# Side-chain swaps in a minibinder against replication factor A protein 3

A methionine on one of the target's helices is the landmark of this site, with a leucine from each of two binder helices resting against it. The target was replication factor A protein 3 from Russulaceae, possibly a single domain of it, and the binder was a 94-residue miniprotein. Structures and binding outcomes alike were computed, not measured.

Target sequence: MSNEPVSPRVNAARLKDFIGASHPVRFTGKVLSFSNDETYVLMEASDGGKVKVLLPPPPQPHDVTATFVEVVGTVVDASTIKLLTCIDMGSKLDLAMVNQVIELTFDPEFKGRIF

Starting binder: RRERRARRARSERSEESFERFVRLFREIDRLMEKNAGDYPSQLILLEALMSFIMKYIDNYAGDPEVIERIIELAEEYSDLFDASFLEDIRRERQ

In silico complex, binder last:
């Protein structure tokens, strides 16, 4: 039995529910653009919402190098996540499918133990 | 007679829940086929499926017949799951 909670996958609409949470979230989306000073990257969530992902301050490297990524991070506010880890999700991820899965995991009928 | 009605009602509720679980399993399988060859999609779908299996096991922890049916379904798709997950599922028989 796994007692350690896995970070939930979220879309933009659900970020507000995790402000102040003691655990990170998994945010899957498409990289849109980097800020000029590379302090953040703007991403499109699986539900189409725009989310700012705060990067570690230079000279720390960041791993945001793919078209689609999964960000493990802490929710700062309703549209901002602070990056902890970035996972390469390739160049052809179907965000609509990802959003279906995310919404299923938040359906009360299926909410519970998450892997 | 009341006992029979209550037992039948509980059995019907358990059967409805299992049927919903099977439909979900099939939907995830269809999405996996639709996204064949895309490993990130396969991982997301597999993790969702594992979560749903464990949710249903948790909901039916006191019903060995339902637990066995869930384990049997997961074993039909055992090539999707790693050995440690299958061991965790099998442990729920107890």
């Amino acid at each position: 039995m796994s007692n350690e909670p896995v970070s939930p996958r979220v879309n933009a609409a659900r970020l507000k529910d995790f402000i102040g949470a003691s655990h990170p979230v998994r945010f899957t989306g498409k990289v849109l653009s980097f800020s000029n000073d590379e302090t953040y990257v703007l991403m499109e969530a699986s539900d189409g919402g725009k989310v700012k992902v705060l990067l570690p301050p230079p000279p720390q490297p960041h791993d945001v190098t793919a078209t689609f990524v999964e960000v493990v991070g802490t929710v700062v506010d309703a549209s901002t996540i602070k990056l902890l880890t970035c996972i390469d999700m390739g160049s052809k991820l179907d965000l609509a499918m990802v959003n279906q899965v995310i919404e299923l995991t938040f359906d009360p009928e299926f909410k519970g133990r998450i892997f | 007679r009341r006992e029979r009605r209550a037992r039948r009602a509980r059995s019907e509720r358990s059967e409805e829940s299992f049927e919903r679980f099977v439909r979900l399993f099939r939907e995830i399988d269809r999405l996996m086929e639709k996204n064949a060859g895309d490993y990130p999609s396969q991982l997301i779908l597999l993790e969702a499926l594992m979560s749903f299996i464990m949710k249903y096991i948790d909901n039916y922890a006191g019903d060995p017949e339902v637990i066995e049916r869930i384990i049997e379904l997961a074993e039909e798709y055992s090539d999707l799951f790693d050995a440690s997950f299958l061991e965790d599922i099998r442990r729920e028989r107890q």

At the start, binder L31 on helix 1 and L45 on helix 2 flanked that methionine, M97. Binder L24 and F52 met target L104, I44 lay against target M89 and L93, and E47 paired with target R9 and R26. Each round made its swaps in the parent sequence, meaning the best design up to that point.

## Round 1: Y56F

The computed result for Y56F was essentially unaltered binding. Y56, on binder helix 2, had no steady target contact, while phenylalanine packed against target I114. Removing the hydroxyl left a ring suited to that nonpolar neighbor, but the contact brought no clear gain, and the swap was not kept.

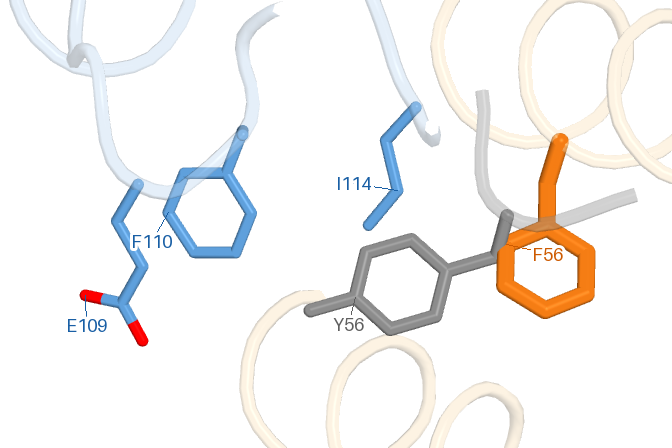
Y56F near target E109, F110 and I114, with the old side chain in gray, the new one in orange and target residues in blue. Only one of the repeated predictions is pictured each time, with dashes for its possible hydrogen bonds; only those that persist from model to model count as bonds in the text.

## Round 2: S17N

S17N was predicted to bind more tightly than the parent sequence. The serine on helix 1 had made no lasting contact. The longer asparagine hydrogen-bonded to the backbone of target R113 and lay against I114, which binder R20 now reached too, although binder I44 lost touch with target R9. A better hold on the target's C-terminal loop probably explained the gain. S17N was carried forward.

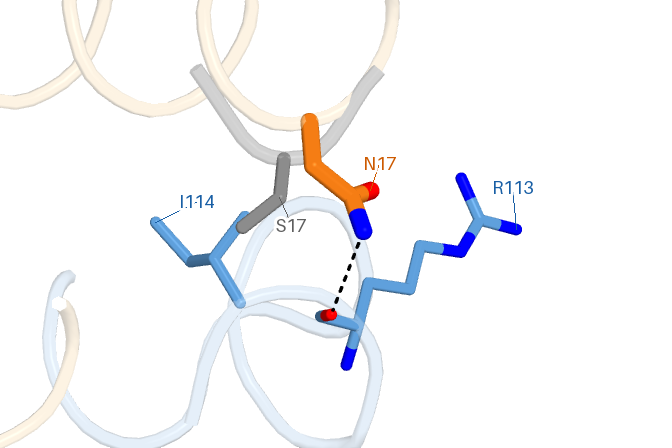
S17N beside target R113 and I114, with the old binder laid onto the new pose.

## Round 3: D38N+S51E

Once the binder acquired D38N+S51E, the modelled complex became more stable. Neither old residue had a steady contact in the parent sequence. N38, in the loop between the binder helices, hydrogen-bonded to the backbone of target K92, and E51 on helix 2 formed a salt bridge with target R26. Binder N35 and S41 also gained hydrogen bonds to target D94.

An amide can donate a hydrogen bond where aspartate cannot, and glutamate offers charge and reach that serine lacks. Either could have helped, so the credit stayed with the pair, and both were kept.

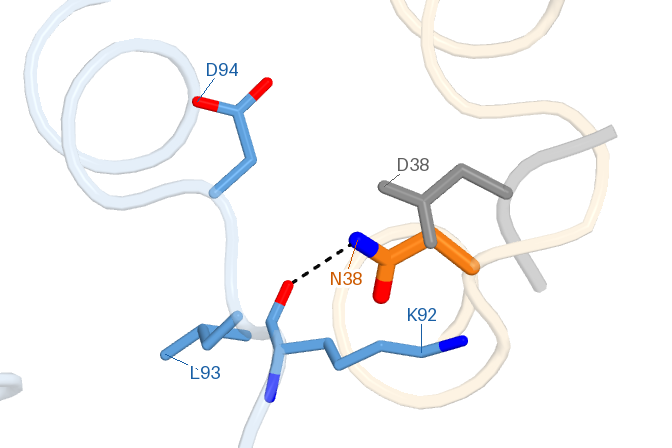
D38N beside target K92, L93 and D94.

## Round 4: R20F+E51D

Given R20F+E51D, predicted binding dropped sharply. R20 on helix 1 had hydrogen-bonded to the backbone of target E109 and packed along E109, F110, R113 and I114. Phenylalanine retained only F110 and I114, and binder R23 lost its salt bridge to E109. The shorter D51 gave up target R26 and merely grazed V6. Both swaps removed polar contacts, so this round could not divide the blame, and neither was kept.

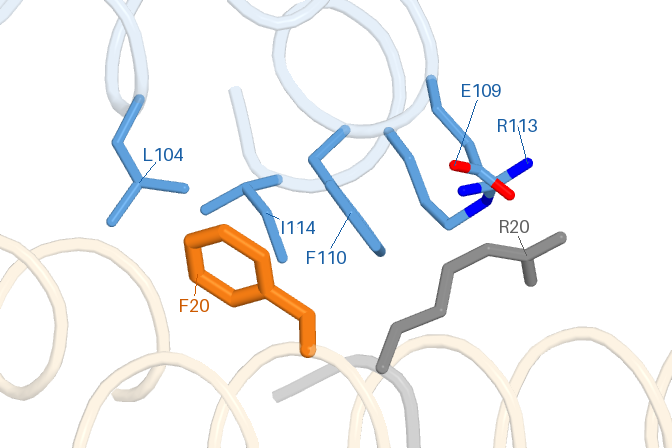
R20F among target L104, E109, F110, R113 and I114.

## Round 5: E47Y

With E47Y, the binder held the target about as firmly in the prediction. E47 on helix 2 had formed salt bridges with target R9 and R26, whereas tyrosine only brushed R9. Binder E51 picked up R9, and the swap removed a negative charge near target E70, which together may have offset the loss. E47 stayed.

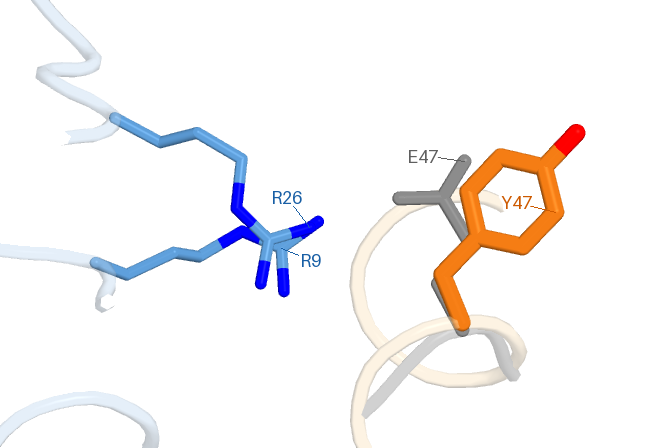
E47Y facing target R9 and R26.

## Round 6: L31E

For L31E, the calculation gave far weaker binding. The leucine on helix 1 had rested on target M97 and Q100, and the variant could not be docked with confidence. Its contacts were therefore unknown, but a carboxylate would plausibly be costly to bury against methionine. The leucine was retained.

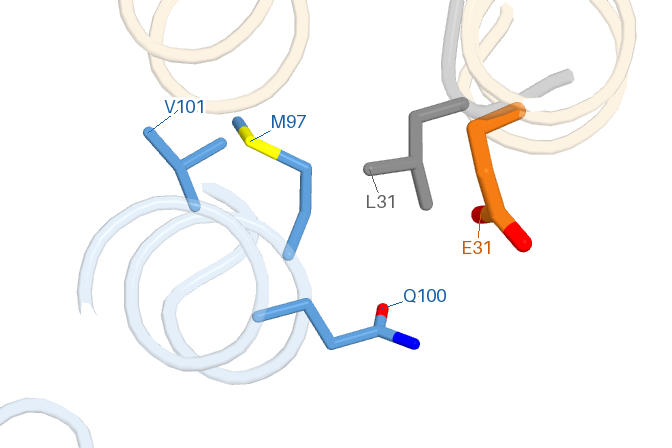
L31E near target M97, Q100 and V101, with the variant laid onto the earlier design's pose.

## Round 7: I44V

I44V came out on par with the parent sequence in predicted binding. The isoleucine on helix 2 had touched target R9, M89, L93 and V98. Valine, one carbon smaller, packed on M97 instead, while binder E51 gained a salt bridge to R9. This largely nonpolar patch seemed to accept either branched side chain, and I44 remained.

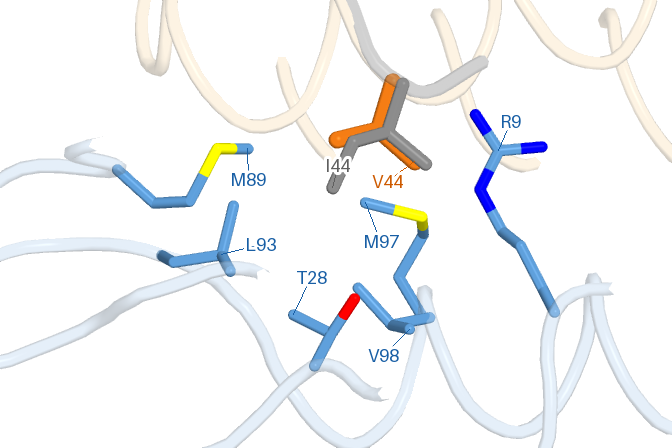
I44V among target R9, T28, M89, L93, M97 and V98.

## Round 8: R23K+N59R

When the binder took on R23K+N59R, the computed complex was about as stable as before. On helix 1, lysine preserved the salt bridge that R23 had made with target E109. On helix 2, N59 had hydrogen-bonded to the backbone of target R113 and touched I114; arginine did the same and also reached the G112 backbone. Each replacement apparently filled the old role, and neither was adopted.

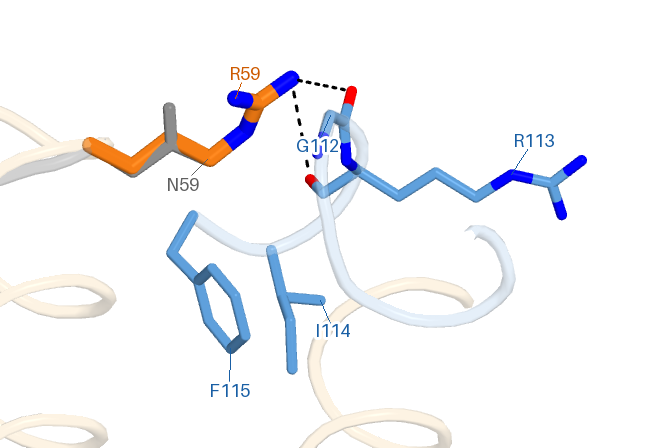
N59R along target G112, R113, I114 and F115.

## Round 9: P40I

Modelled binding stayed level after P40I. Proline and isoleucine both packed on target M89 from the start of helix 2. Binder N35 and S41 lost their hydrogen bonds to target D94, while N35 moved against M97 and F52 against target L104. The extra packing may have compensated, or those hydrogen bonds may have contributed little. The parent sequence kept its proline.

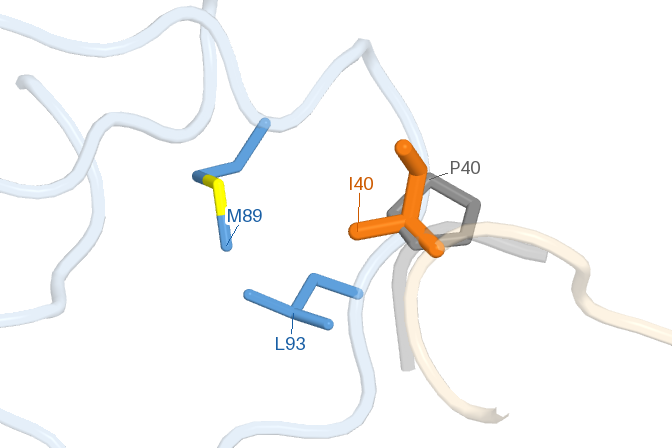
P40I beside target M89 and L93.

## Round 10: R30Q

Carrying R30Q, the binder was expected to hold the target just as firmly. R30 on helix 1 had only skimmed target Q100, and glutamine had no steady contact. Charge seemed to matter little at this edge of the interface, and the swap was set aside.

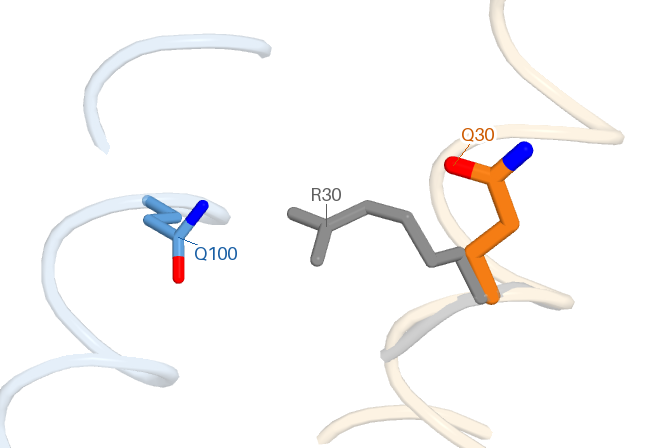
R30Q near target Q100.

## Round 11: N59H

Computed binding for N59H was about unchanged. Histidine maintained asparagine's hydrogen bond to the backbone of target R113 and laid its ring against R113, I114 and F115. Like arginine, it could donate a hydrogen bond, which may explain why both were tolerated. The broader packing gave no clear advantage, so N59 stayed.

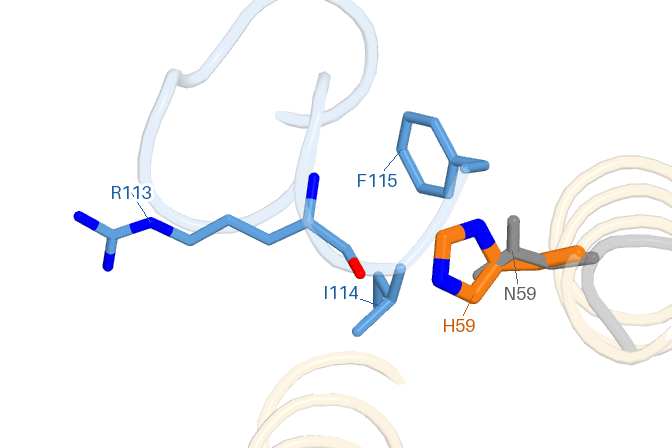
N59H against target R113, I114 and F115.

## Round 12: S41I

S41I was predicted to bind more loosely than the parent sequence. The serine on helix 2 had hydrogen-bonded to the backbone of target D94. Isoleucine packed on L93 and M97 instead, and although packing grew elsewhere, binder N35 lost D94 and L31 lost target Q100. Since P40I had shed the D94 hydrogen bonds without evident cost, added bulk was probably part of the problem. The swap was dropped.

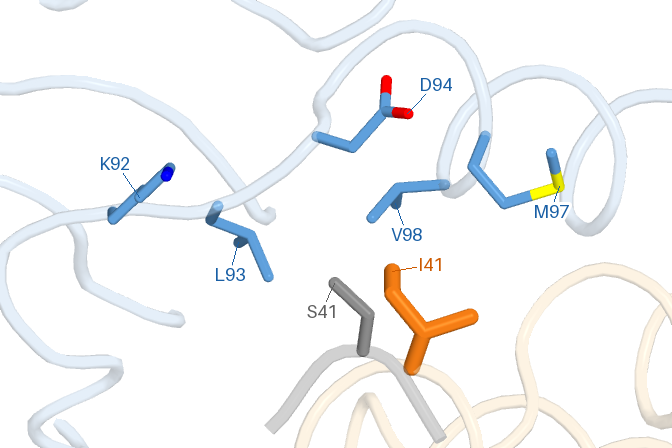
S41I among target K92, L93, D94, M97 and V98.

## Round 13: L24Y

Once L24Y was introduced, the predicted complex was much less stable. Both side chains packed on target L104 and F110 from helix 1, and the only contacts lost were those of distant binder N35 with target D94. This did not explain so large a fall, though the bigger, hydroxyl-bearing ring may have fitted the nonpolar patch poorly. L24 was retained.

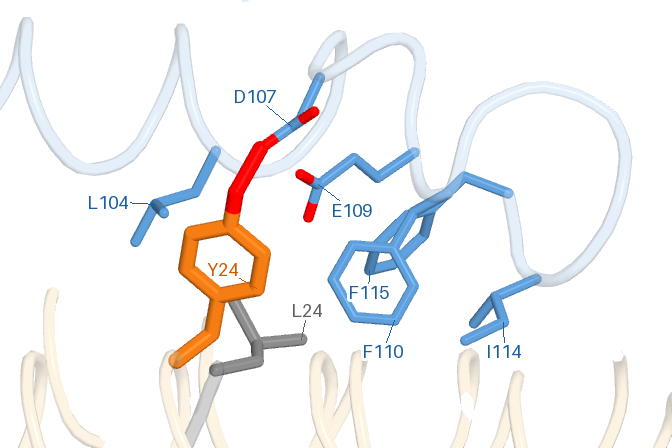
L24Y near target L104, D107, E109, F110, I114 and F115.

## Round 14: S41F

With S41F, computed binding fell steeply. No reliable bound arrangement emerged to compare with the serine's hydrogen bond to the target D94 backbone. Phenylalanine fared worse than isoleucine had, suggesting that this position had little room for a large nonpolar group. S41 stayed.

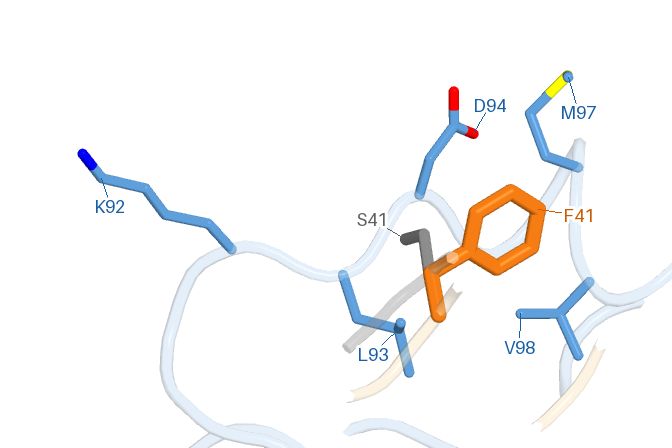
S41F beside target K92, L93, D94, M97 and V98.

## Round 15: R7E+S14A

Bearing R7E+S14A, the binder held the target about as firmly in the model. Both positions lay early in helix 1 and had no steady target contact before or after. That probably explained why even a charge reversal passed unnoticed. Neither swap was carried forward.

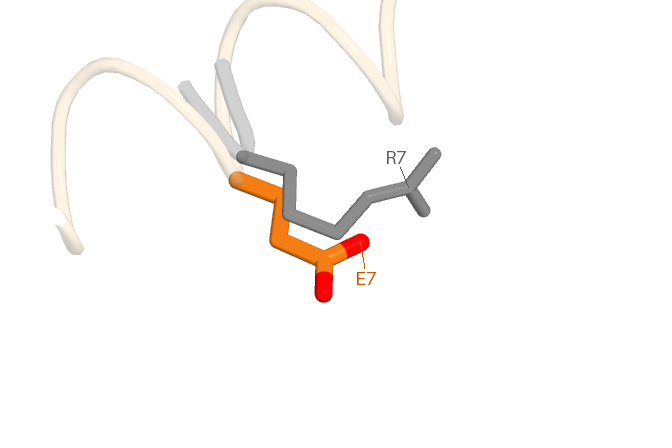
R7E, with no target residue close enough to be drawn.

## Round 16: F21Y+N35L

The prediction for F21Y+N35L was much weaker binding. On helix 1, F21 had packed on target I114 and N35 had hydrogen-bonded to target D94, but the variant yielded no trustworthy pose. One swap added a hydroxyl at a nonpolar contact, and the other put a hydrocarbon beside an acid. Either or both could have been responsible, and both were discarded.

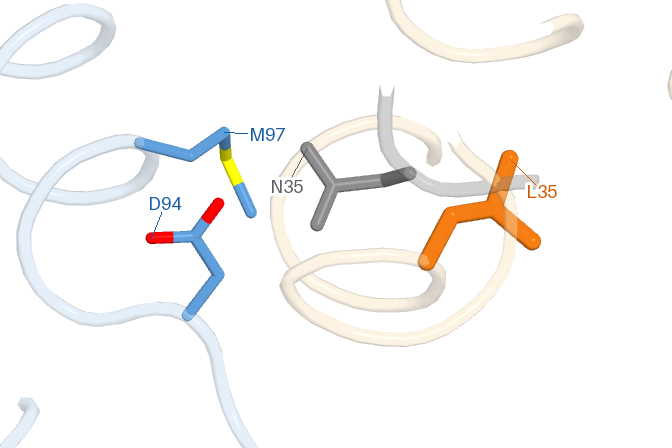
N35L near target D94 and M97, with the variant laid onto the earlier design's pose.

## Round 17: Y56R+N59D

Y56R+N59D was modelled as far looser than the parent sequence. Y56 had packed on target I114 in that design; arginine kept the contact and added hydrogen bonds to the F110 and G112 backbone. D59 lost asparagine's hydrogen bond to target R113 and hardly reached I114 and F115, while binder K55 lost F115.

Aspartate's inability to donate a hydrogen bond fitted the earlier results at position 59, but trading an aromatic ring for a charge at 56 could also have hurt. Neither swap was isolated or kept.

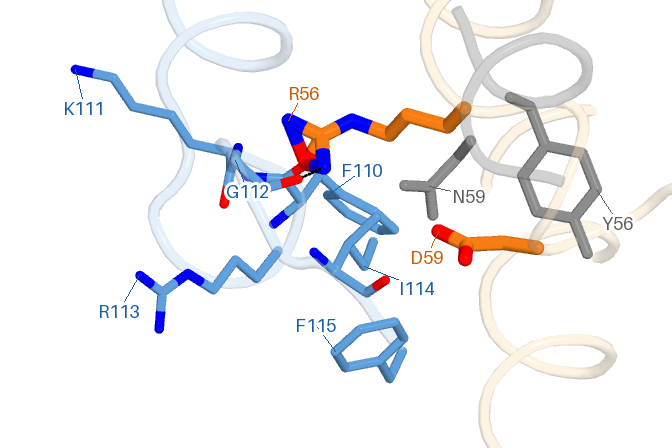
Y56R+N59D along target F110, K111, G112, R113, I114 and F115.

## Round 18: R20F

When the binder acquired R20F alone, the computed complex was far less stable. Phenylalanine touched target R113 and I114 but lost arginine's contacts with E109 and F110. Binder R23 again lost E109, and L24 again lost F110. R20F was thus enough to cause a fall like that in round 4, leaving the effect of E51D unknown. Arginine's reach and hydrogen bonding seemed to outweigh its proximity to the like-charged R113, and it was retained.

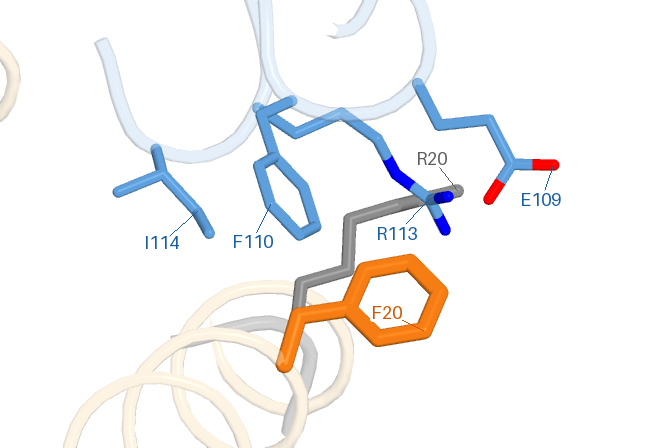
R20F beside target E109, F110, R113 and I114.

## Round 19: R20E+F21Y

Given R20E+F21Y, predicted binding dropped heavily. Glutamate lost all of R20's packing and its backbone hydrogen bond, and placed a negative charge near target E109. Binder R23 lost its salt bridge, and L24 came away from target L104 and F110. Y21 still packed on I114 as F21 had. The contacts pointed toward R20E, but F21Y had appeared in another large loss and was never tested alone. Neither was adopted.

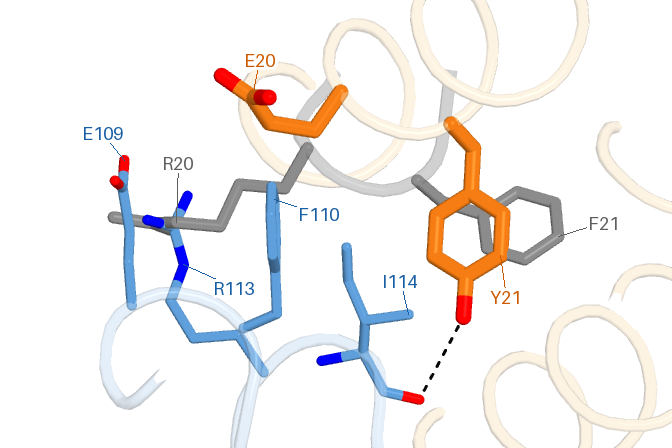
R20E+F21Y near target E109, F110, R113 and I114.

## The resulting design

The best design was the round 3 sequence, carrying S17N+D38N+S51E. Its predicted binding was far better than that of the starting binder, and its interface was modelled with confidence.

Final binder: RRERRARRARSERSEENFERFVRLFREIDRLMEKNAGNYPSQLILLEALMEFIMKYIDNYAGDPEVIERIIELAEEYSDLFDASFLEDIRRERQ

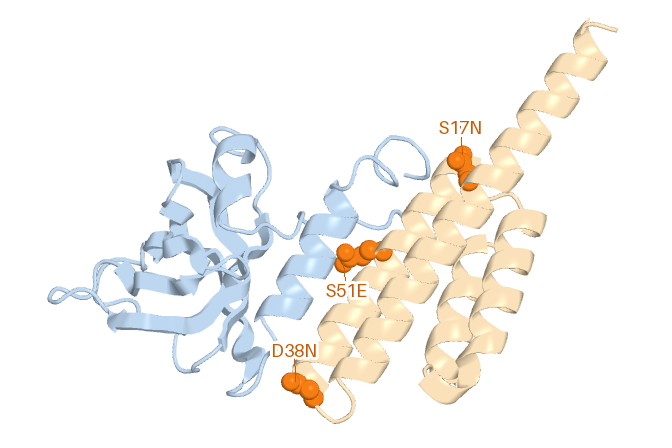
The whole final complex, with the target in pale blue, the binder in pale orange and side chains that differ from the start as orange spheres.

## What this target wants

Along the target helix, the predictions favored leucine at binder positions 24 and 31, against target L104 and F110 and against M97, respectively. Tyrosine at 24 and glutamate at 31 were strongly disfavored. Nearby, they favored a small serine at 41, beside the target D94 backbone, over bulky nonpolar residues. Positions 40 and 44 tolerated the aliphatic swaps tried.

At the target's C-terminal loop, the predictions favored hydrogen-bond donors able to reach the backbone: asparagine at binder 17, arginine at 20, and asparagine, histidine or arginine at 59. Binder F21 and Y56 supplied packing on target I114, and position 23 offered a positive charge to target E109. Phenylalanine at 20 was one to avoid, while acids at 20 or 59 were suspect on the evidence of paired swaps.

The predictions also favored binder N38 and E51 as a pair, meeting the target K92 backbone and R26. With E51 present, E47 was replaceable, and positions 7, 14 and 30 seemed to matter little. Extra nonpolar packing was not enough by itself: the computed gains came when polar side chains found partners while the existing hydrophobic contacts were largely preserved.